Side-chain edits in a nanobody directed at a phage protein

The binder covered a largely helical face of the target, along with a neighbouring strand and short stretches of loop. The target was a protein of the N4 Gp49/phage Sf6 gene 66 family from an uncultured Caudovirales phage, possibly a single domain of it, and the binder was a 126-residue nanobody. All structures and binding effects described here were predicted by computation, not measured in a laboratory.

Target sequence: MQPKLSLEETTARVEANSNANRVSIPSIKARISNVVYRRPFNDTTLSLCVITMVNGFTFVGKSACADPANFDEEVGQRYAYEDAFKQIWSHEAYLIRETLSNQS

Starting nanobody: DVQLVESGGGLVQAGGSLRLSCAASGFKLSLYMMYWGRQAPGKGREWVSGILGSTDWTAYASSVKGRFTISRDNAKNTLYLQMNNLKPEDTALYYCVKDSIPATENVPVPGTYDYWGQGTQVTVSS

The predicted pose of the binder on its target:
């Protein structure tokens, strides 16, 4: 537990940490250690994306389209990645709120 | 060739509104995460708001949530930022960013594919 900070110190720390301790697209990307794409079944439109974070935790995203004629491999990868990315965002936002709650 | 051109900035009184546009060319806006950033004089870059390519899922920095709305028009290949209830602390150069996916074991170097525009100045007077 850190000591209490003055108002000026608290303001300066929030500003100094604005891109490092807040959830943002760049802050999440900085914590990703690996991204892997997989199509487990070639006769479906299912694409998977596994994201491993620097702390070792993993997230899996998926995409599929209803009409196989609309399938595009690159689009499937990007949307599966985005599906995993949303999960990371939700977890990171929860952790930041929990940390701030514990510092009062 | 990827190009991002921001517009819609200007001088506005506190409490006012502006709508910024980011016209994209060289790629389909719907395929990428996009975001707005800003840089106030003498300060570092600050992430403001982002939107996914696949859905209308959006996220905002706490300092602008409830006042700013990010959106896009895929037919016009244009990203928007609606800024309401502007405050003097919103004064900054605003720029849009095309965010690329990170490198994988089979993909090139991380971060080398992000592109950003020159920006549009927003000045909010008290």
């Amino acid at each position: 537990m850190q000591p209490k900070l003055s108002l000026e110190e608290t303001t300066a720390r929030v500003e100094a940490n604005s891109n490092a301790n807040r959830v943002s697209i760049p802050s999440i990307k900085a914590r990703i250690s690996n991204v892997v794409y997989r199509r487990p079944f070639n006769d479906t439109t299912l694409s998977l994306c596994v994201i491993t974070m620097v702390n070792g935790f993993t997230f899996v995203g998926k995409s599929a389209c209803a009409d196989p004629a609309n399938f595009d491999e690159e689009v499937g990868q990007r949307y599966a990645y985005e599906d995993a990315f949303k999960q990371i965002w939700s977890h990171e936002a929860y952790l930041i709120r929990e940390t701030l709650s514990n510092q009062s | 060739d990827v190009q991002l051109v921001e517009s819609g900035g200007g001088l506005v009184q506190a409490g006012g509104s502006l709508r910024l546009s980011c016209a994209a060319s060289g790629f389909k806006l719907s395929l990428y995460m996009m975001y707005w950033g800003r840089q106030a004089p003498g300060k570092g870059r600050e992430w403001v708001s982002g939107i996914l390519g696949s859905t209308d899922w959006t996220a905002y920095a706490s300092s602008v949530k409830g006042r700013f709305t990010i959106s896009r028009d895929n037919a016009k290949n244009t990203l928007y930022l609606q800024m309401n209830n502007l405050k003097p602390e919103d004064t900054a150069l605003y720029y849009c960013v095309k965010d690329s996916i990170p490198a994988t074991e089979n993909v090139p170097v991380p971060g080398t594919y992000d592109y950003w525009g020159q920006g549009t100045q927003v000045t909010v007077s008290s």

Residues were numbered sequentially along each chain, not by an antibody scheme. In the starting model, the binder's Met33, Tyr35 and framework Trp47 surrounded the target's Ile25. CDR2 lay along the helix bearing the target's Glu82, Lys86 and Trp89, while CDR3 reached its Lys29, Val35 and Tyr37. Each step edited the incumbent, meaning the best design so far, and was compared with it.

In step 1, predicted binding after M33N, L52F, D99N and T104G deteriorated sharply, and the complex could not be modelled reliably. The binder's Met33 (CDR1) had nestled among the target's Ile25, Tyr81, Glu82 and Phe85, a mostly hydrophobic site that asparagine would be expected to fill poorly. However, Leu52 was also enlarged, Asp99 was neutralised and the peripheral Thr104 lost its side chain, so no single edit could be blamed.

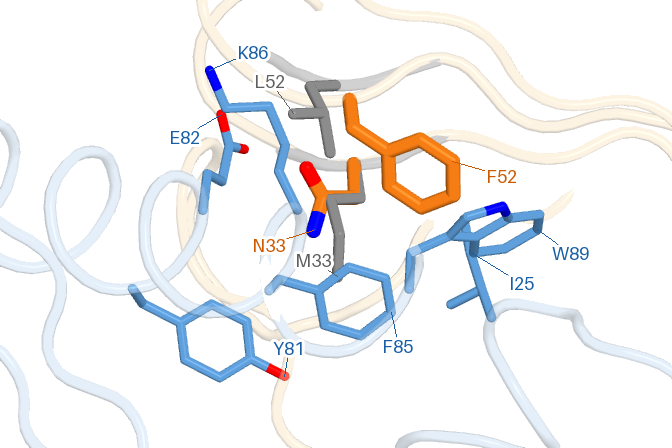
M33N and L52F, laid onto the incumbent's pose near target Ile25, Glu82, Phe85 and Lys86, with old side chains gray, new ones orange and target residues blue. Each close-up shows one of several predicted models, with close polar atoms joined by dashes; the text goes by what most predictions agree on, which may be fewer bonds.

In step 2, the computed effect of L52E and D99Y on target engagement was a large reduction, with no dependable pose. The binder's Leu52 (CDR2) had rested against the target's Glu82 and Lys86, and a glutamate there might have been repelled by Glu82. In CDR3, tyrosine replaced the salt bridge from Asp99 to the target's Lys29 with a bulky ring.

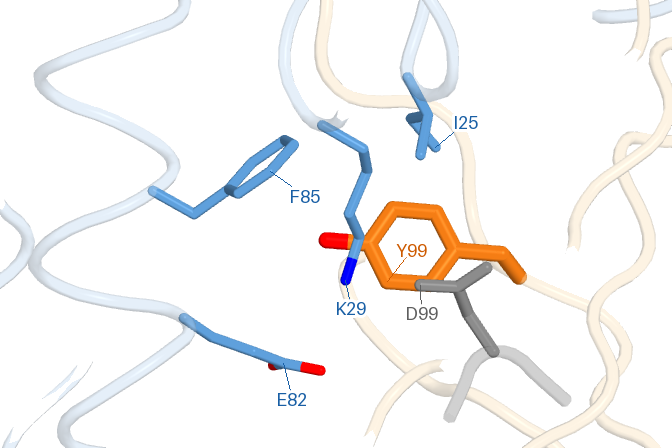
D99Y beside target Ile25, Lys29, Glu82 and Phe85.

In step 3, it seemed that L31R, M33N, L52F and W57D left predicted affinity far lower. The binder's Leu31 had touched the target's Val75, and Trp57 had covered its Lys86 and Trp89. Replacing Trp57 and Met33 with small polar residues plausibly removed much hydrophobic contact, although no reliable pose emerged to test this.

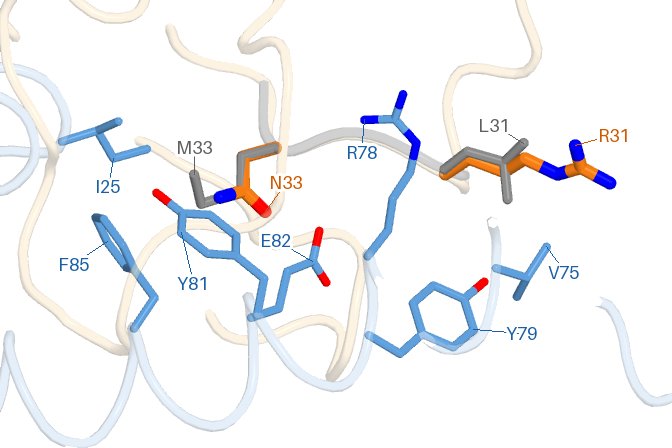
M33N and L31R, laid onto the incumbent's pose near target Ile25, Val75, Tyr81 and Phe85.

In step 4, modelled binding after S54F deteriorated, and the binder's placement became uncertain. Its Ser54 (CDR2) had touched the target's Tyr79 and hydrogen-bonded to Glu82 through both backbone and side chain. Phenylalanine has no hydroxyl, and in this sequence background its ring apparently did not compensate.

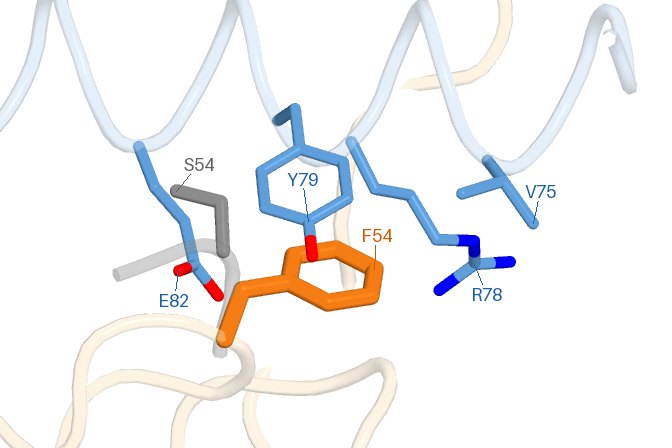
S54F beside target Val75, Arg78, Tyr79 and Glu82.

In step 5, the predicted effect of S54N was reduced engagement, again without a trustworthy pose. Asparagine can donate hydrogen bonds, but its longer amide may not have matched the geometry of serine against the target's Glu82. Polarity alone did not appear sufficient.

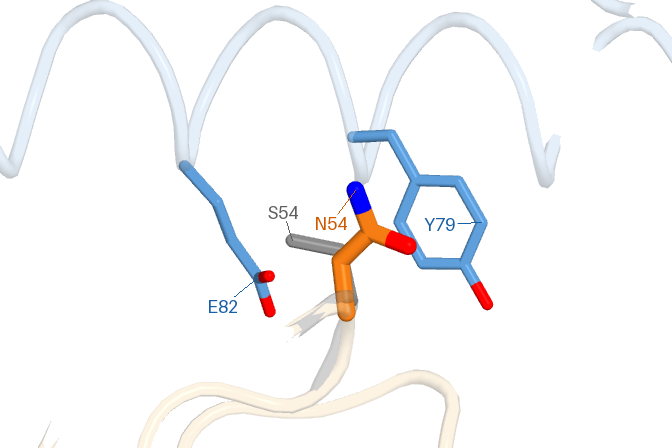
S54N beside target Tyr79 and Glu82.

In step 6, Y32H appeared to leave computed affinity about where it was, and the incumbent was retained. Histidine at this CDR1 position kept tyrosine's hydrogen bond to the target's Arg78 but lost the packing against it, suggesting that the packing was dispensable.

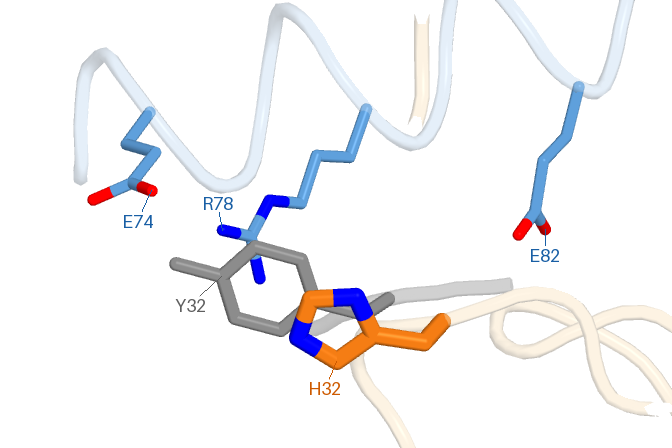
Y32H beside target Glu74, Arg78 and Glu82.

In step 7, predicted binding after M33N, S54N, D99N and N106Y deteriorated greatly, and no pose could be assigned with confidence. The edits altered the binder's contacts with the target's Phe85 region, Glu82 and Lys29 together, whereas Asn106 (CDR3) had made no consistent contact. Only S54N had been tested alone, and it had been unfavourable.

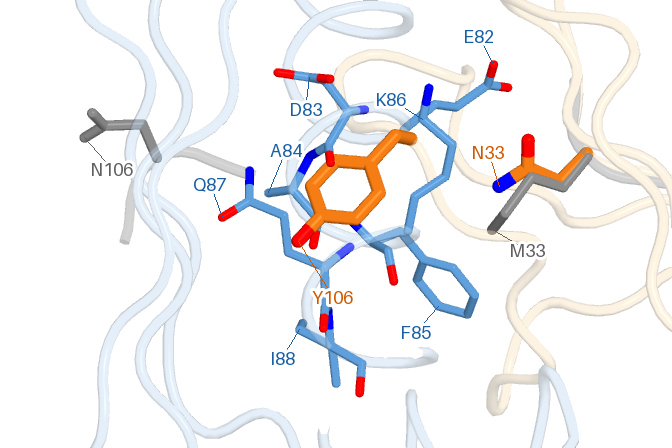
M33N and N106Y, laid onto the incumbent's pose, with target residues Glu82 to Ile88.

In step 8, the modelled effect of S30Q and L52N was a steep fall in engagement, leaving the pose unresolved. The binder's Ser30 (CDR1) had only grazed the target's Tyr79. The likelier cause was therefore the loss of Leu52, whose nonpolar side chain suited the aliphatic stems of the target's Glu82 and Lys86.

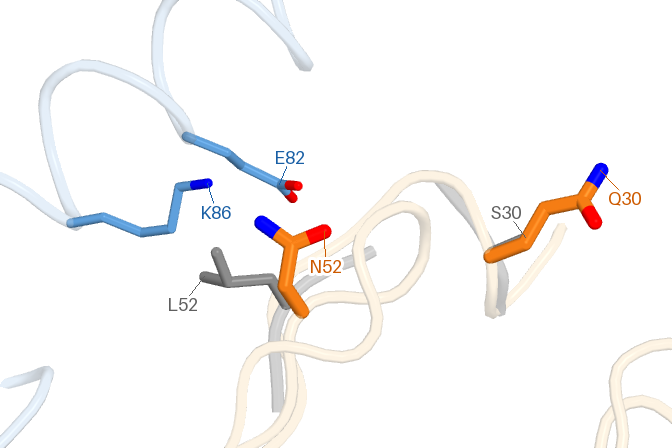
L52N and S30Q, laid onto the incumbent's pose near target Glu82 and Lys86.

In step 9, it seemed that D99V left predicted affinity higher, and the variant became the incumbent. Valine gave up the salt bridge to the target's Lys29 but still lay against that residue and now reached Ile25. The binder's Ser100 gained a hydrogen bond to Lys29, and Asp114 kept its salt bridge to it. With the lysine's polar needs met by these residues, a compact hydrophobic side chain probably suited position 99 better than a second acid.

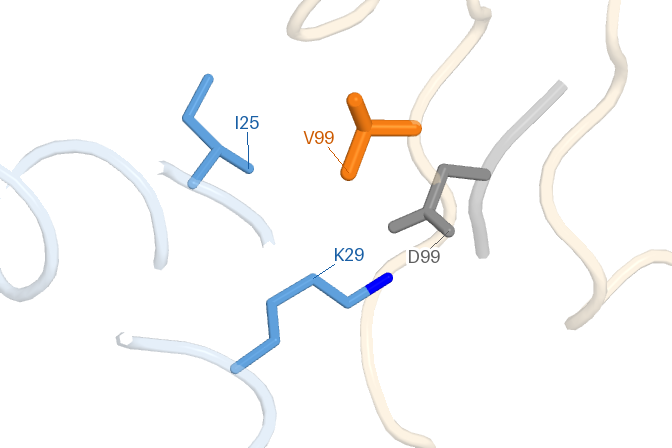
D99V beside target Ile25 and Lys29.

In step 10, computed binding after L52V deteriorated severely, with no credible pose. Valine is hydrophobic, but it is shorter than leucine and branches closer to the backbone. This isolated edit suggested that shape and reach mattered against the target's Glu82 and Lys86.

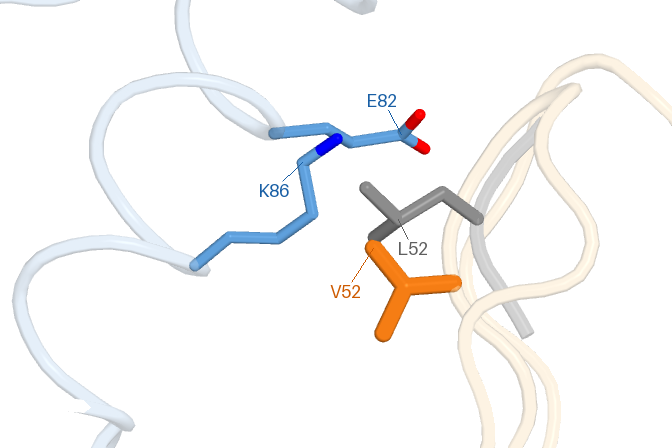
L52V beside target Glu82 and Lys86.

In step 11, the predicted effect of I101W was engagement comparable to the incumbent's, and the edit was not kept. The binder's Ile101 (CDR3) had by then been lying against the target's Arg78 and Tyr81, whereas tryptophan met Tyr37, Gln77 and Arg78. The pose shifted, bringing the binder's Leu31 onto Arg78 and moving Met33 off Ile25 towards Tyr81 and Glu82. Gains and losses apparently cancelled.

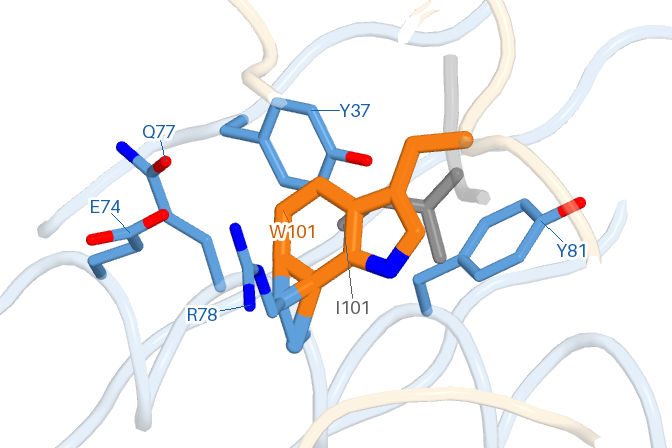
I101W beside target Tyr37, Gln77, Arg78 and Tyr81.

In step 12, S54N and D114E appeared to leave modelled affinity much lower, with the pose in doubt. Glutamate preserved the charge of the binder's Asp114, but its extra length may have disturbed the remaining salt bridge to the target's Lys29. Its share was unclear, because S54N had already been unfavourable alone.

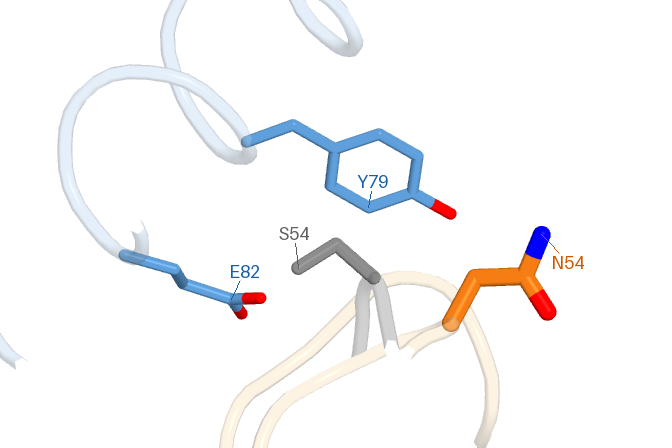
S54N, laid onto the incumbent's pose near target Tyr79 and Glu82.

In step 13, predicted binding after L31S, G53N, S54G and S100R deteriorated markedly, and no reliable complex was obtained. Smaller residues at binder positions 31 and 54 would cover less of the target's Val75 and Tyr79, and asparagine added bulk where the Gly53 backbone bonded to Glu82. Arginine at position 100 also brought positive charge near the target's Lys29. Any of these could have contributed.

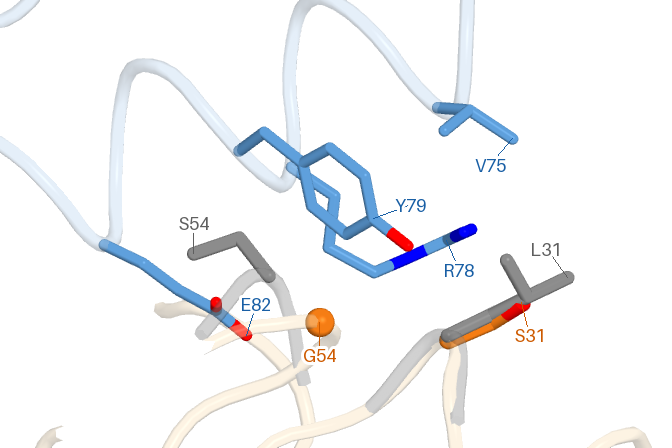
S54G and L31S, laid onto the incumbent's pose near target Val75, Arg78, Tyr79 and Glu82.

In step 14, the computed effect of G53A and A103L was improved engagement, and both edits were carried forward. The binder's Ala53 kept the backbone hydrogen bond to the target's Glu82. In CDR3, Ala103 had only brushed the target's Val35 and Tyr37, whereas leucine settled against Glu74 and Arg78. The pose shifted, costing a hydrogen bond from Ser100 to target Lys29, the contact of Pro102 with target Tyr81, and a backbone bond from Glu105 to target Val35. The new leucine packing may have outweighed these losses, but neither edit was isolated.

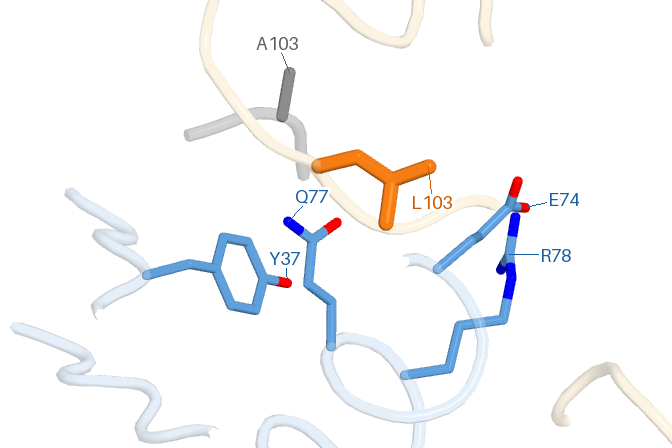
A103L beside target Tyr37, Glu74, Gln77 and Arg78.

In step 15, it seemed that G50W, A53R, I101D and D114Y left predicted affinity far lower, without a dependable pose. Large side chains replaced the binder's Gly50, at the edge of the target's Ile25, and Ala53, beside Glu82, and may have crowded the interface. Aspartate removed the nonpolar contact of Ile101 with the target's Arg78 and Tyr81, and tyrosine could not form a salt bridge to Lys29.

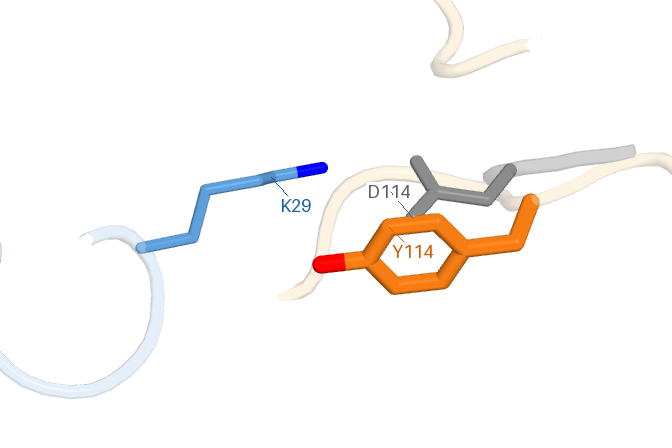
D114Y, laid onto the incumbent's pose near target Lys29.

In step 16, modelled binding after L31R, S54F, T55S and V107T improved, and all four edits entered the incumbent. The binder's Leu31 had been making only faint contact with the target's Val75 and Arg78, whereas arginine lay along Val75 and formed a salt bridge to Asp72. Phe54 lost the serine side-chain bond to the target's Glu82, but kept the backbone bond and spread over Val75, Arg78, Tyr79 and Glu82. Binder position 55 still only skimmed Lys86, and position 107 had no steady contact. Arg31 and Phe54 were thus the likely contributors. Since S54F alone had been unfavourable in step 4, any benefit presumably depended on the accompanying or intervening edits.

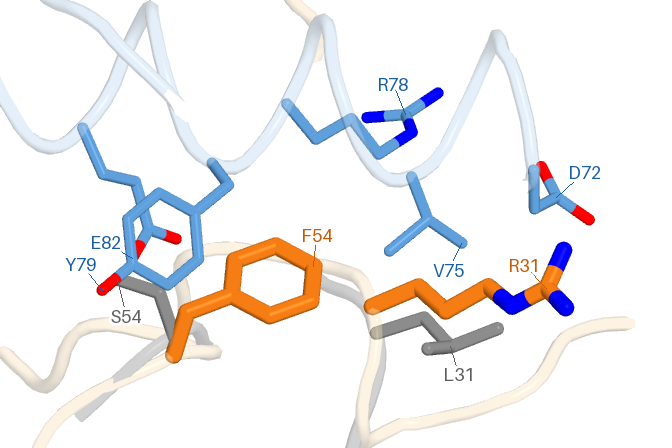
S54F and L31R beside target Asp72, Val75, Arg78, Tyr79 and Glu82.

In step 17, the predicted effect of L52F and L103Y was reduced engagement, and the incumbent stood. The binder's Phe52 kept its contacts with the target's Glu82 and Lys86 and added Phe85, but Tyr103 left Glu74 and Arg78 and only grazed Tyr37 and Gln77. The binder's Pro102 regained the target's Tyr81, and Glu105 met Val36. Losing the Leu103 packing was a plausible cause, though strain from the larger Phe52 could not be excluded.

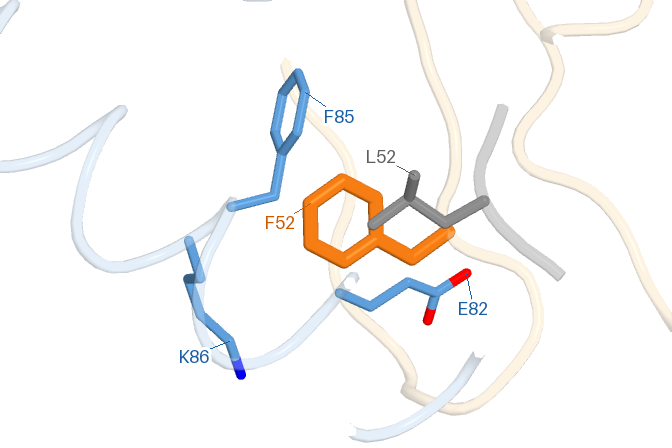
L52F beside target Glu82, Phe85 and Lys86.

The best design overall was that of step 16, carrying L31R, G53A, S54F, T55S, D99V, A103L and V107T. It was predicted to bind far better than the starting nanobody, and its interface was modelled with confidence.

Final nanobody: DVQLVESGGGLVQAGGSLRLSCAASGFKLSRYMMYWGRQAPGKGREWVSGILAFSDWTAYASSVKGRFTISRDNAKNTLYLQMNNLKPEDTALYYCVKVSIPLTENTPVPGTYDYWGQGTQVTVSS

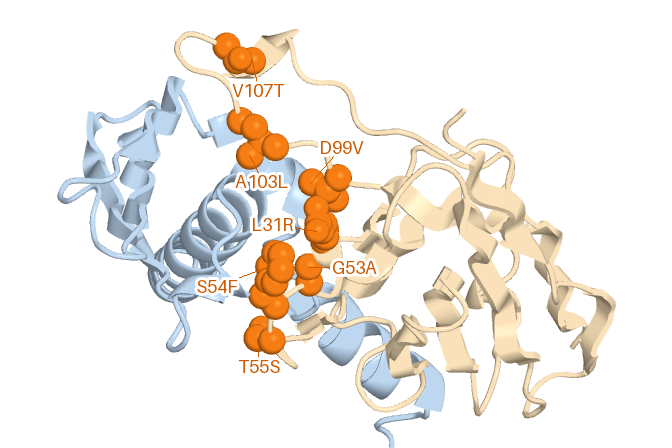
The final complex, with the target pale blue, the binder pale orange and side chains differing from the start as orange spheres.

The predictions favoured a hydrophobic centre, with the binder's Met33, Tyr35 and Val99 around the target's Ile25, and Trp47 and Trp57 against its Trp89. Along the helix, they favoured leucine at binder position 52, a small residue at 53, and backbone hydrogen bonds from 53 and 54 to the target's Glu82. Around the target's Arg78, they favoured a hydrogen-bonding ring at binder position 32, nonpolar bulk at 101, leucine at 103 and, in the final background, phenylalanine at 54. The favoured design paired Arg31 with the target's Asp72, and Asp114 with its Lys29.

The predictions most directly disfavoured valine at binder position 52 and asparagine at 54, and no other replacement of Leu52 appeared in an improved design. Small polar residues at 33 or 57, an acid at 101, bulk at 50 or 53 and replacements of Asp114 also accompanied poor predictions, but only in combinations, so those cautions remained tentative.